# Nanobody variants against UPF0147 protein DRN87_00025

The target was UPF0147 protein DRN87_00025, from the TACK group.

Target sequence: MPRKISKEEIKQRIEEAVKILNTIANNRQIPRNIRRTAEETINLLHDESLTPATRAASAIQAIENMAYDPNMPLFARMWVWKAVALLEVIKD

Starting nanobody, numbered sequentially along the chain: QLQLVESGGGLVQAGGSLRLSCTASGSVIAAGWFRQGPGKEREFVAVIRWASGRTYYVDSVKGRFTISRDNAKNTLYLQMNSLKSEDTAVYYCAAIGENELFNTYWGKGTRVTVSS

This is the structural model for those sequences.
Amino acid sequence: MPRKISKEEIKQRIEEAVKILNTIANNRQIPRNIRRTAEETINLLHDESLTPATRAASAIQAIENMAYDPNMPLFARMWVWKAVALLEVIKD
Amino acid sequence: QLQLVESGGGLVQAGGSLRLSCTASGSVIAAGWFRQGPGKEREFVAVIRWASGRTYYVDSVKGRFTISRDNAKNTLYLQMNSLKSEDTAVYYCAAIGENELFNTYWGKGTRVTVSS
């Protein structure tokens, strides 16, 4: 399953995941706690003191917590799984 | 435009089993099942990430329901065992395609009725 991916592909995948997370963070129909988690996850994904694999793994855990939150609106539930799919290939 | 066609719903006695199917017309990156019981809002049931096969389930169905996919048939399944009356609902297939970040596609739903 895992393959080595280029630094350019890693950057692109993180940028796409951040785009999804920004949409969550800025959507007032989504509860405040979920929006705050999305903001924190964006900051984590941009933390250059961590390896990309570490950033991706930690971000996936936070994104999964949003997916299981019973208050996550229906329209946004599948977005979080797209974000996970983008990040889960980022490995050492 | 991704189209999703569900089948397999029906009437079943408590403790029984059903298998739902959902065929997708195009590329899928994640797909799942949701359900809407009488007088309730639609709720998450299970999801599978298409490439890896990794799955997640709502707690109330863990150990009883199994989500799976057949890549060759582009088809999502939900095996439902040990059914309870509270599983009575319209079950909806949902999917996200590869080329879109935000569009969730929905099937029309298939009704499952669990009688006691």

All structures and changes in binding described here were computed, and none was measured.

## 1. Leucine 101 to arginine

Swapping the binder's leucine 101 to arginine made the design less likely to bind, by the model. Leu101 had rested against target Lys19, Ile20 and Lys82, whereas arginine only grazed Lys82. The pose shifted, and binder Gly97 and Glu100 lost backbone hydrogen bonds to that lysine, although binder Phe102 gained one. A positive charge probably suited this lysine-flanked patch poorly. The start remained the running best.

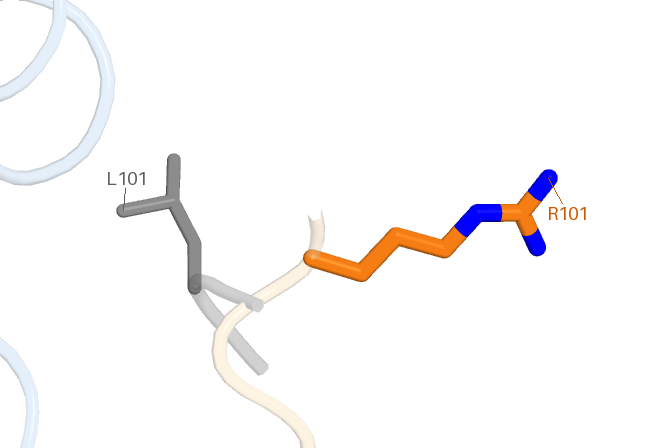
Leucine 101 (gray) to arginine (orange), with the old binder laid onto the new pose and no target residue (blue in close-ups) near enough to draw. Each close-up shows one of several predicted models, with close polar atoms joined by dashes; the discussion ignores those that don't recur across predictions.

## 2. Isoleucine 96 to tryptophan

With isoleucine 96 changed to tryptophan, the model rated binding less likely. Ile96 had lain against target Met78 and Lys82. The large ring may not have fitted there, but the variant could not be placed reliably, so its contacts were unknown. Isoleucine stayed.

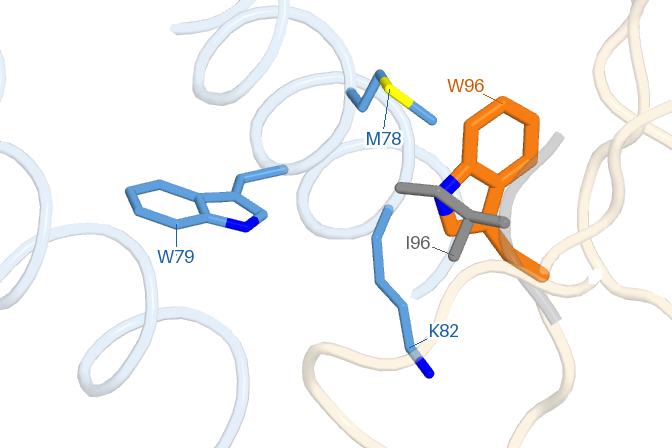
Isoleucine 96 to tryptophan, beside target Met78, Trp79 and Lys82.

## 3. Phenylalanine 102 to leucine

The swap of phenylalanine 102 to leucine gave a design far more likely to bind, by the model. Both residues touched target Ile20, Thr23 and Trp79 and made a backbone hydrogen bond to Trp79. The gains lay elsewhere: binder Ala30 met target Trp81, binder Arg49 reached target Ala85, and binder Arg54 formed a salt bridge with target Glu88. Perhaps the smaller side chain let the whole nanobody settle more closely. This became the running best.

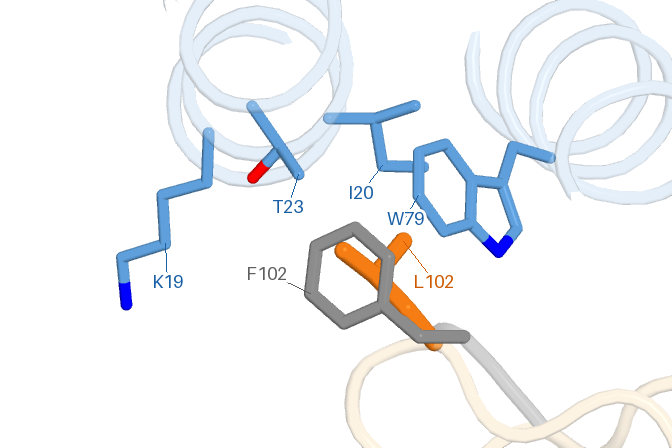
Phenylalanine 102 to leucine, with target Lys19, Ile20, Thr23 and Trp79.

## 4. Isoleucine 96 to arginine

Changing isoleucine 96 to arginine left the design far less likely to bind in the prediction. Ile96 had been nestled among target Met78, Trp79 and Lys82, and no dependable pose emerged for its replacement. A long, charged side chain was plausibly a poor match for that largely nonpolar site. The swap was dropped.

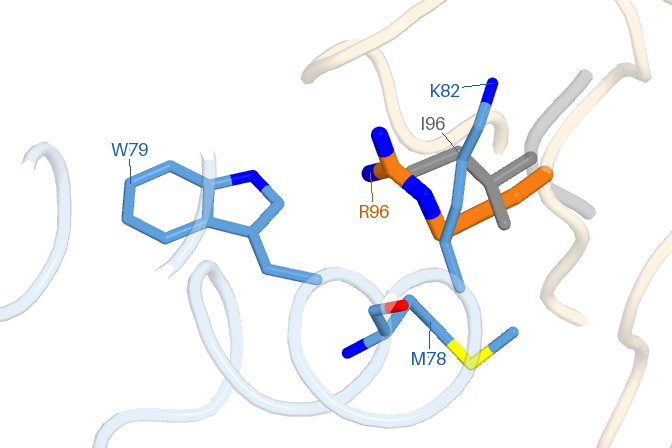
Isoleucine 96 to arginine, near target Met78, Trp79 and Lys82.

## 5. Alanine 30 to valine

After the swap of alanine 30 to valine, the model judged the nanobody more likely to bind. Alanine had reached only target Trp81, while valine also touched target Met78 and Lys82. Its two extra methyl groups apparently filled spare room, outweighing a lost backbone hydrogen bond between binder Gly97 and target Lys82. Val30 joined Leu102 in the running best.

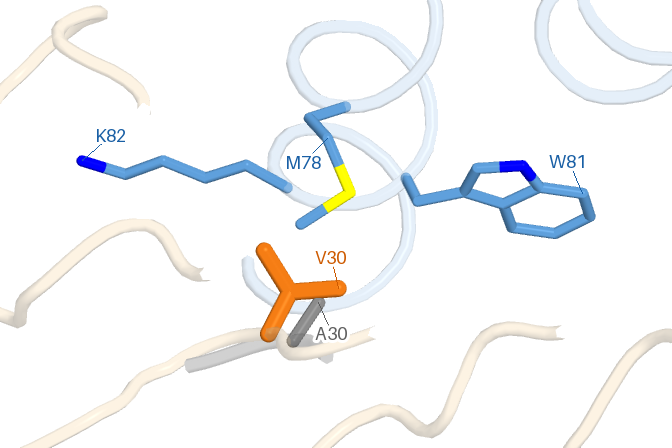
Alanine 30 to valine, with target Met78, Trp81 and Lys82.

## 6. Arginine 49 to tyrosine

Taking arginine 49 to tyrosine lowered the predicted likelihood of binding. Tyrosine kept arginine's packing against target Trp81, Val84, Ala85 and Glu88, but traded the Glu88 salt bridge for a hydrogen bond to target Glu64. Binder Val30, Tyr56 and Ile96 lost some packing while other residues gained contacts, suggesting that the rigid ring disturbed the surrounding fit. The running best was unchanged.

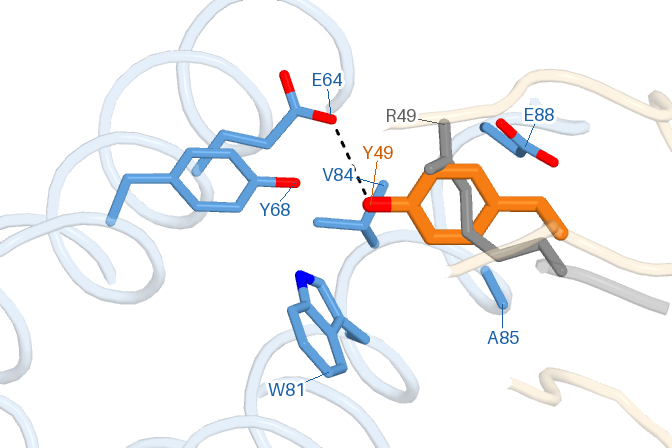
Arginine 49 to tyrosine, among target Glu64, Tyr68, Trp81, Val84, Ala85 and Glu88.

## 7. Arginine 54 to asparagine

The design with arginine 54 changed to asparagine was about as likely to bind as the running best, by the model. A salt bridge to target Glu88 became a hydrogen bond, so a neutral polar partner seemed sufficient. The swap was not kept.

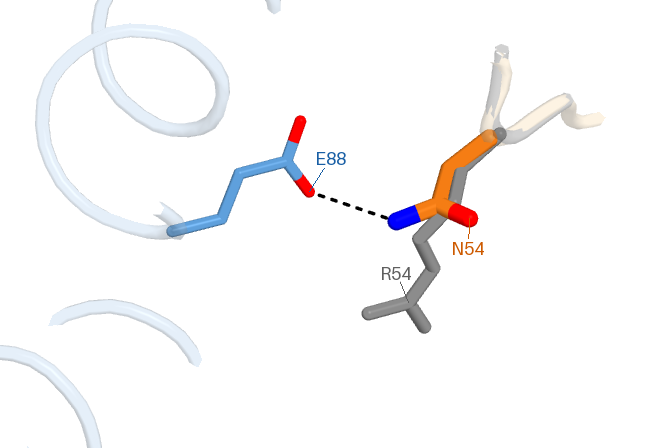
Arginine 54 to asparagine, beside target Glu88.

## 8. Valine 30 to leucine

Swapping valine 30 to leucine made binding far less likely, according to the model. Leucine still met target Met78 and Trp81 but no longer Lys82, and binder Ile29, Arg42 and Ile96 also lost contacts. Together with alanine, this suggested a tight space that valine filled and leucine overfilled. Val30 was retained.

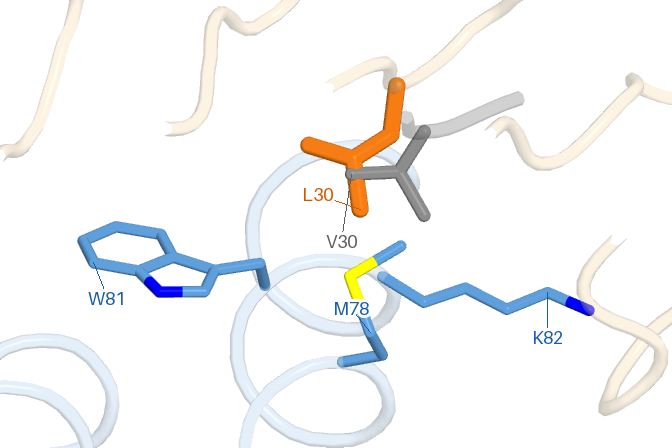
Valine 30 to leucine, against target Met78, Trp81 and Lys82.

## 9. Arginine 49 to leucine

By the model, changing arginine 49 to leucine made the design more likely to bind. Leucine gave up the contact with target Trp81 and the salt bridge, but still lay against target Val84, Ala85 and Glu88. Binder Phe34, Phe44 and Val47 gained contacts with target Arg77, Trp81 and Met78, respectively. A compact nonpolar side chain probably fitted this helix surface better than arginine or tyrosine. Leu49 was carried into the running best.

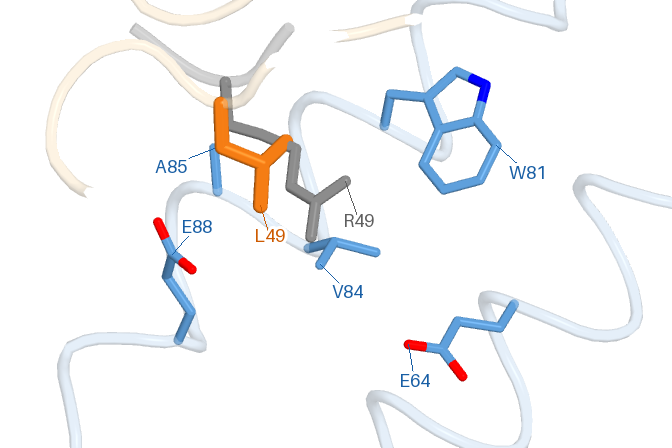
Arginine 49 to leucine, with target Glu64, Trp81, Val84, Ala85 and Glu88.

## 10. Leucine 101 to tryptophan

The swap of leucine 101 to tryptophan left the modelled likelihood of binding about the same. Tryptophan preserved both the packing against target Lys19 and Ile20 and the backbone hydrogen bond to target Lys82. This position appeared to tolerate bulk better than positive charge. Leucine stayed.

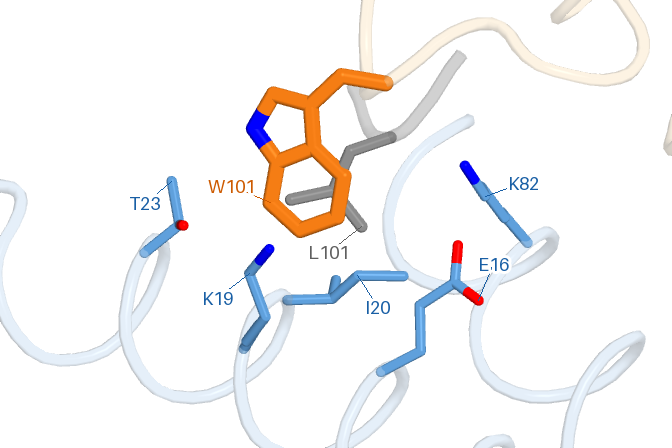
Leucine 101 to tryptophan, near target Glu16, Lys19, Ile20, Thr23 and Lys82.

## 11. Isoleucine 96 to arginine

Changing isoleucine 96 to arginine, now alongside binder Val30 and Leu49, gave a design the model found less likely to bind. Arginine hydrogen-bonded to the backbone of target Met78, but lost isoleucine's contact with target Trp79 and brought its charge close to target Lys82. Binder Leu102 also parted from target Ile20. Repulsion and poorer packing may have outweighed gains such as a salt bridge from binder Glu98 to target Arg13. The running best kept Ile96.

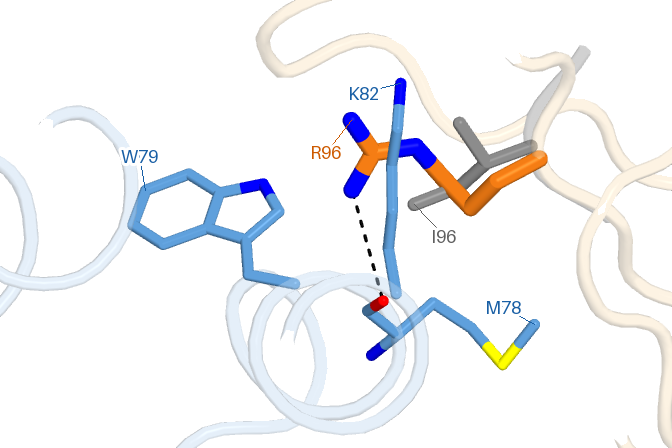
Isoleucine 96 to arginine, with target Met78, Trp79 and Lys82.

## 12. Serine 52 to asparagine

With serine 52 swapped to asparagine, predicted binding was essentially unchanged. Both side chains hydrogen-bonded to target Glu88, and asparagine also leaned against it, while binder Leu101 lost touch with target Lys19. Either small polar residue seemed adequate, and serine remained.

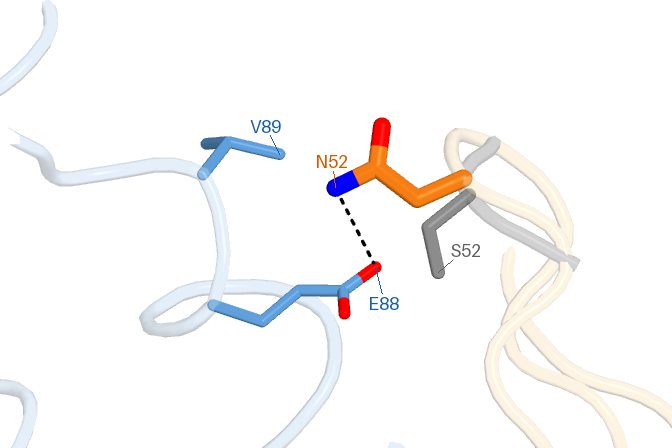
Serine 52 to asparagine, beside target Glu88 and Val89.

## 13. Alanine 31 to methionine

Changing alanine 31 to methionine made the design neither clearly more nor less likely to bind, by the model. Each residue only brushed target Met78, so the longer side chain added no real packing, and binder Val47 lost its contact there. Alanine was kept.

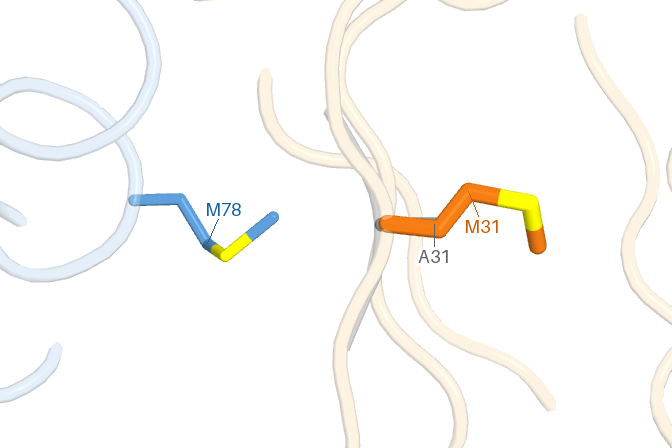
Alanine 31 to methionine, near target Met78.

## 14. Isoleucine 96 to valine

The model rated the swap of isoleucine 96 to valine about level with the running best. Valine held on to target Met78 and Lys82 but not Trp79. Binder Ile29 lost its packing, while binder Phe44 and Gly97 gained contacts. Unlike tryptophan or arginine, valine kept a compact, branched, nonpolar shape, which may explain the tolerance. It was not carried forward.

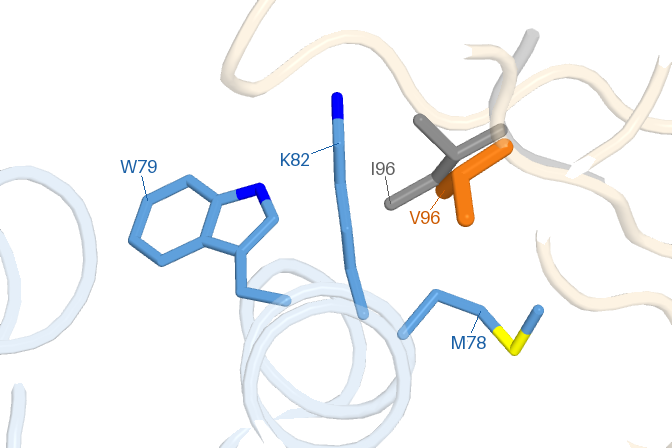
Isoleucine 96 to valine, among target Met78, Trp79 and Lys82.

## 15. Glycine 97 to threonine

Swapping glycine 97 to threonine left the nanobody about as likely to bind in the prediction. Glycine had scarcely reached target Lys82, whereas threonine made a backbone hydrogen bond to it. Binder Glu98 did likewise and formed a salt bridge with target Arg13. These added contacts did not explain the flat outcome. Glycine stayed.

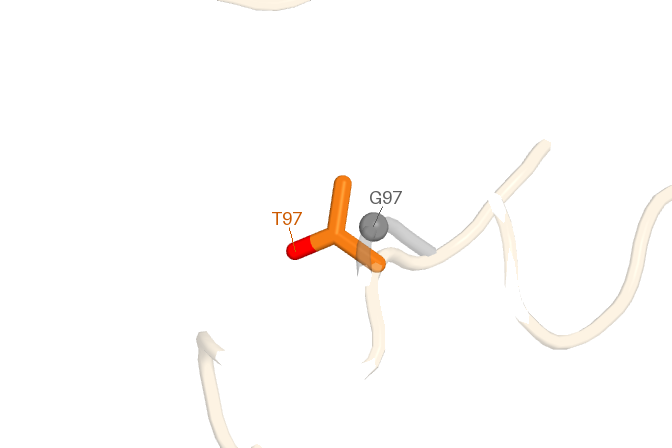
Glycine 97 to threonine, with no target residue close enough to draw.

## 16. Tyrosine 56 to threonine

When tyrosine 56 was changed to threonine, the design became less likely to bind, by the model. Threonine still touched target Tyr68 and Trp81 but lost tyrosine's packing and hydrogen bond with target Glu64. Binder Phe44, Val47 and Tyr57 lost contacts too. Threonine's hydroxyl probably lacked the reach that the ring had provided, and Tyr56 was retained.

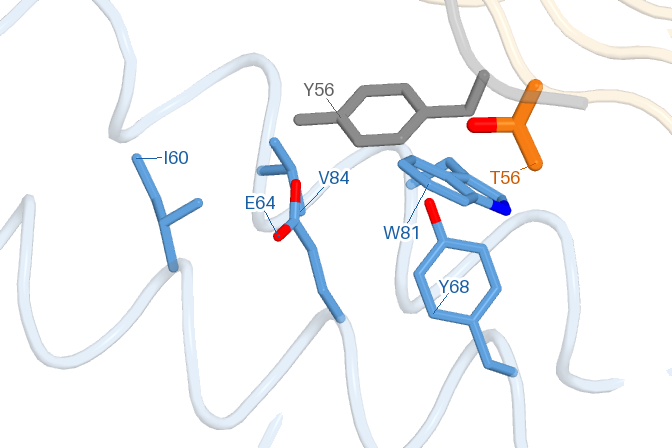
Tyrosine 56 to threonine, with target Ile60, Glu64, Tyr68, Trp81 and Val84.

## What the target wanted from a binder

The best design overall was design 9, which combined phenylalanine 102 to leucine, alanine 30 to valine and arginine 49 to leucine. By the model, it was far more likely to bind than the start, and its interface was predicted with confidence.

Final sequence: QLQLVESGGGLVQAGGSLRLSCTASGSVIVAGWFRQGPGKEREFVAVILWASGRTYYVDSVKGRFTISRDNAKNTLYLQMNSLKSEDTAVYYCAAIGENELLNTYWGKGTRVTVSS

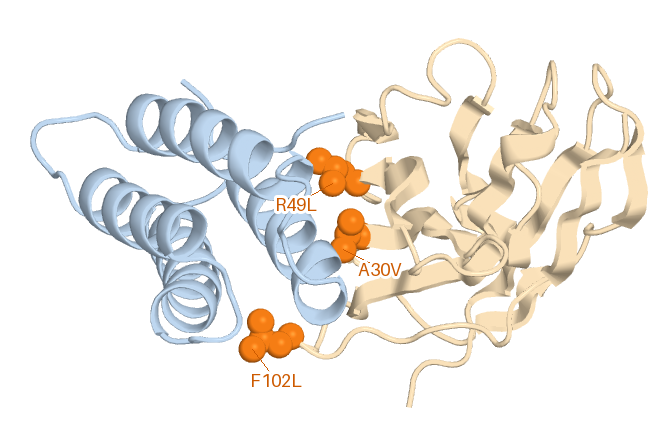
The final complex, with the target pale blue, the binder pale orange and side chains that differ from the start as orange spheres.

The predictions favored closely sized nonpolar side chains against the target's helices. Around target Met78, Trp81 and Lys82, that meant valine at binder position 30 and isoleucine or valine at 96. Leucine was preferred at binder position 49, facing target Val84 and Ala85, and at 102, facing target Ile20, Thr23 and Trp79. Binder position 101 accepted leucine or tryptophan.

Near target Glu64 and Glu88, the predictions favored keeping binder Tyr56, while hydrogen-bonding side chains sufficed at 52 and 54. On the binder, they disfavored arginine near the target's lysines at 96 or 101, a short threonine at 56, and excess bulk: leucine at 30, tyrosine at 49, tryptophan at 96 and phenylalanine at 102.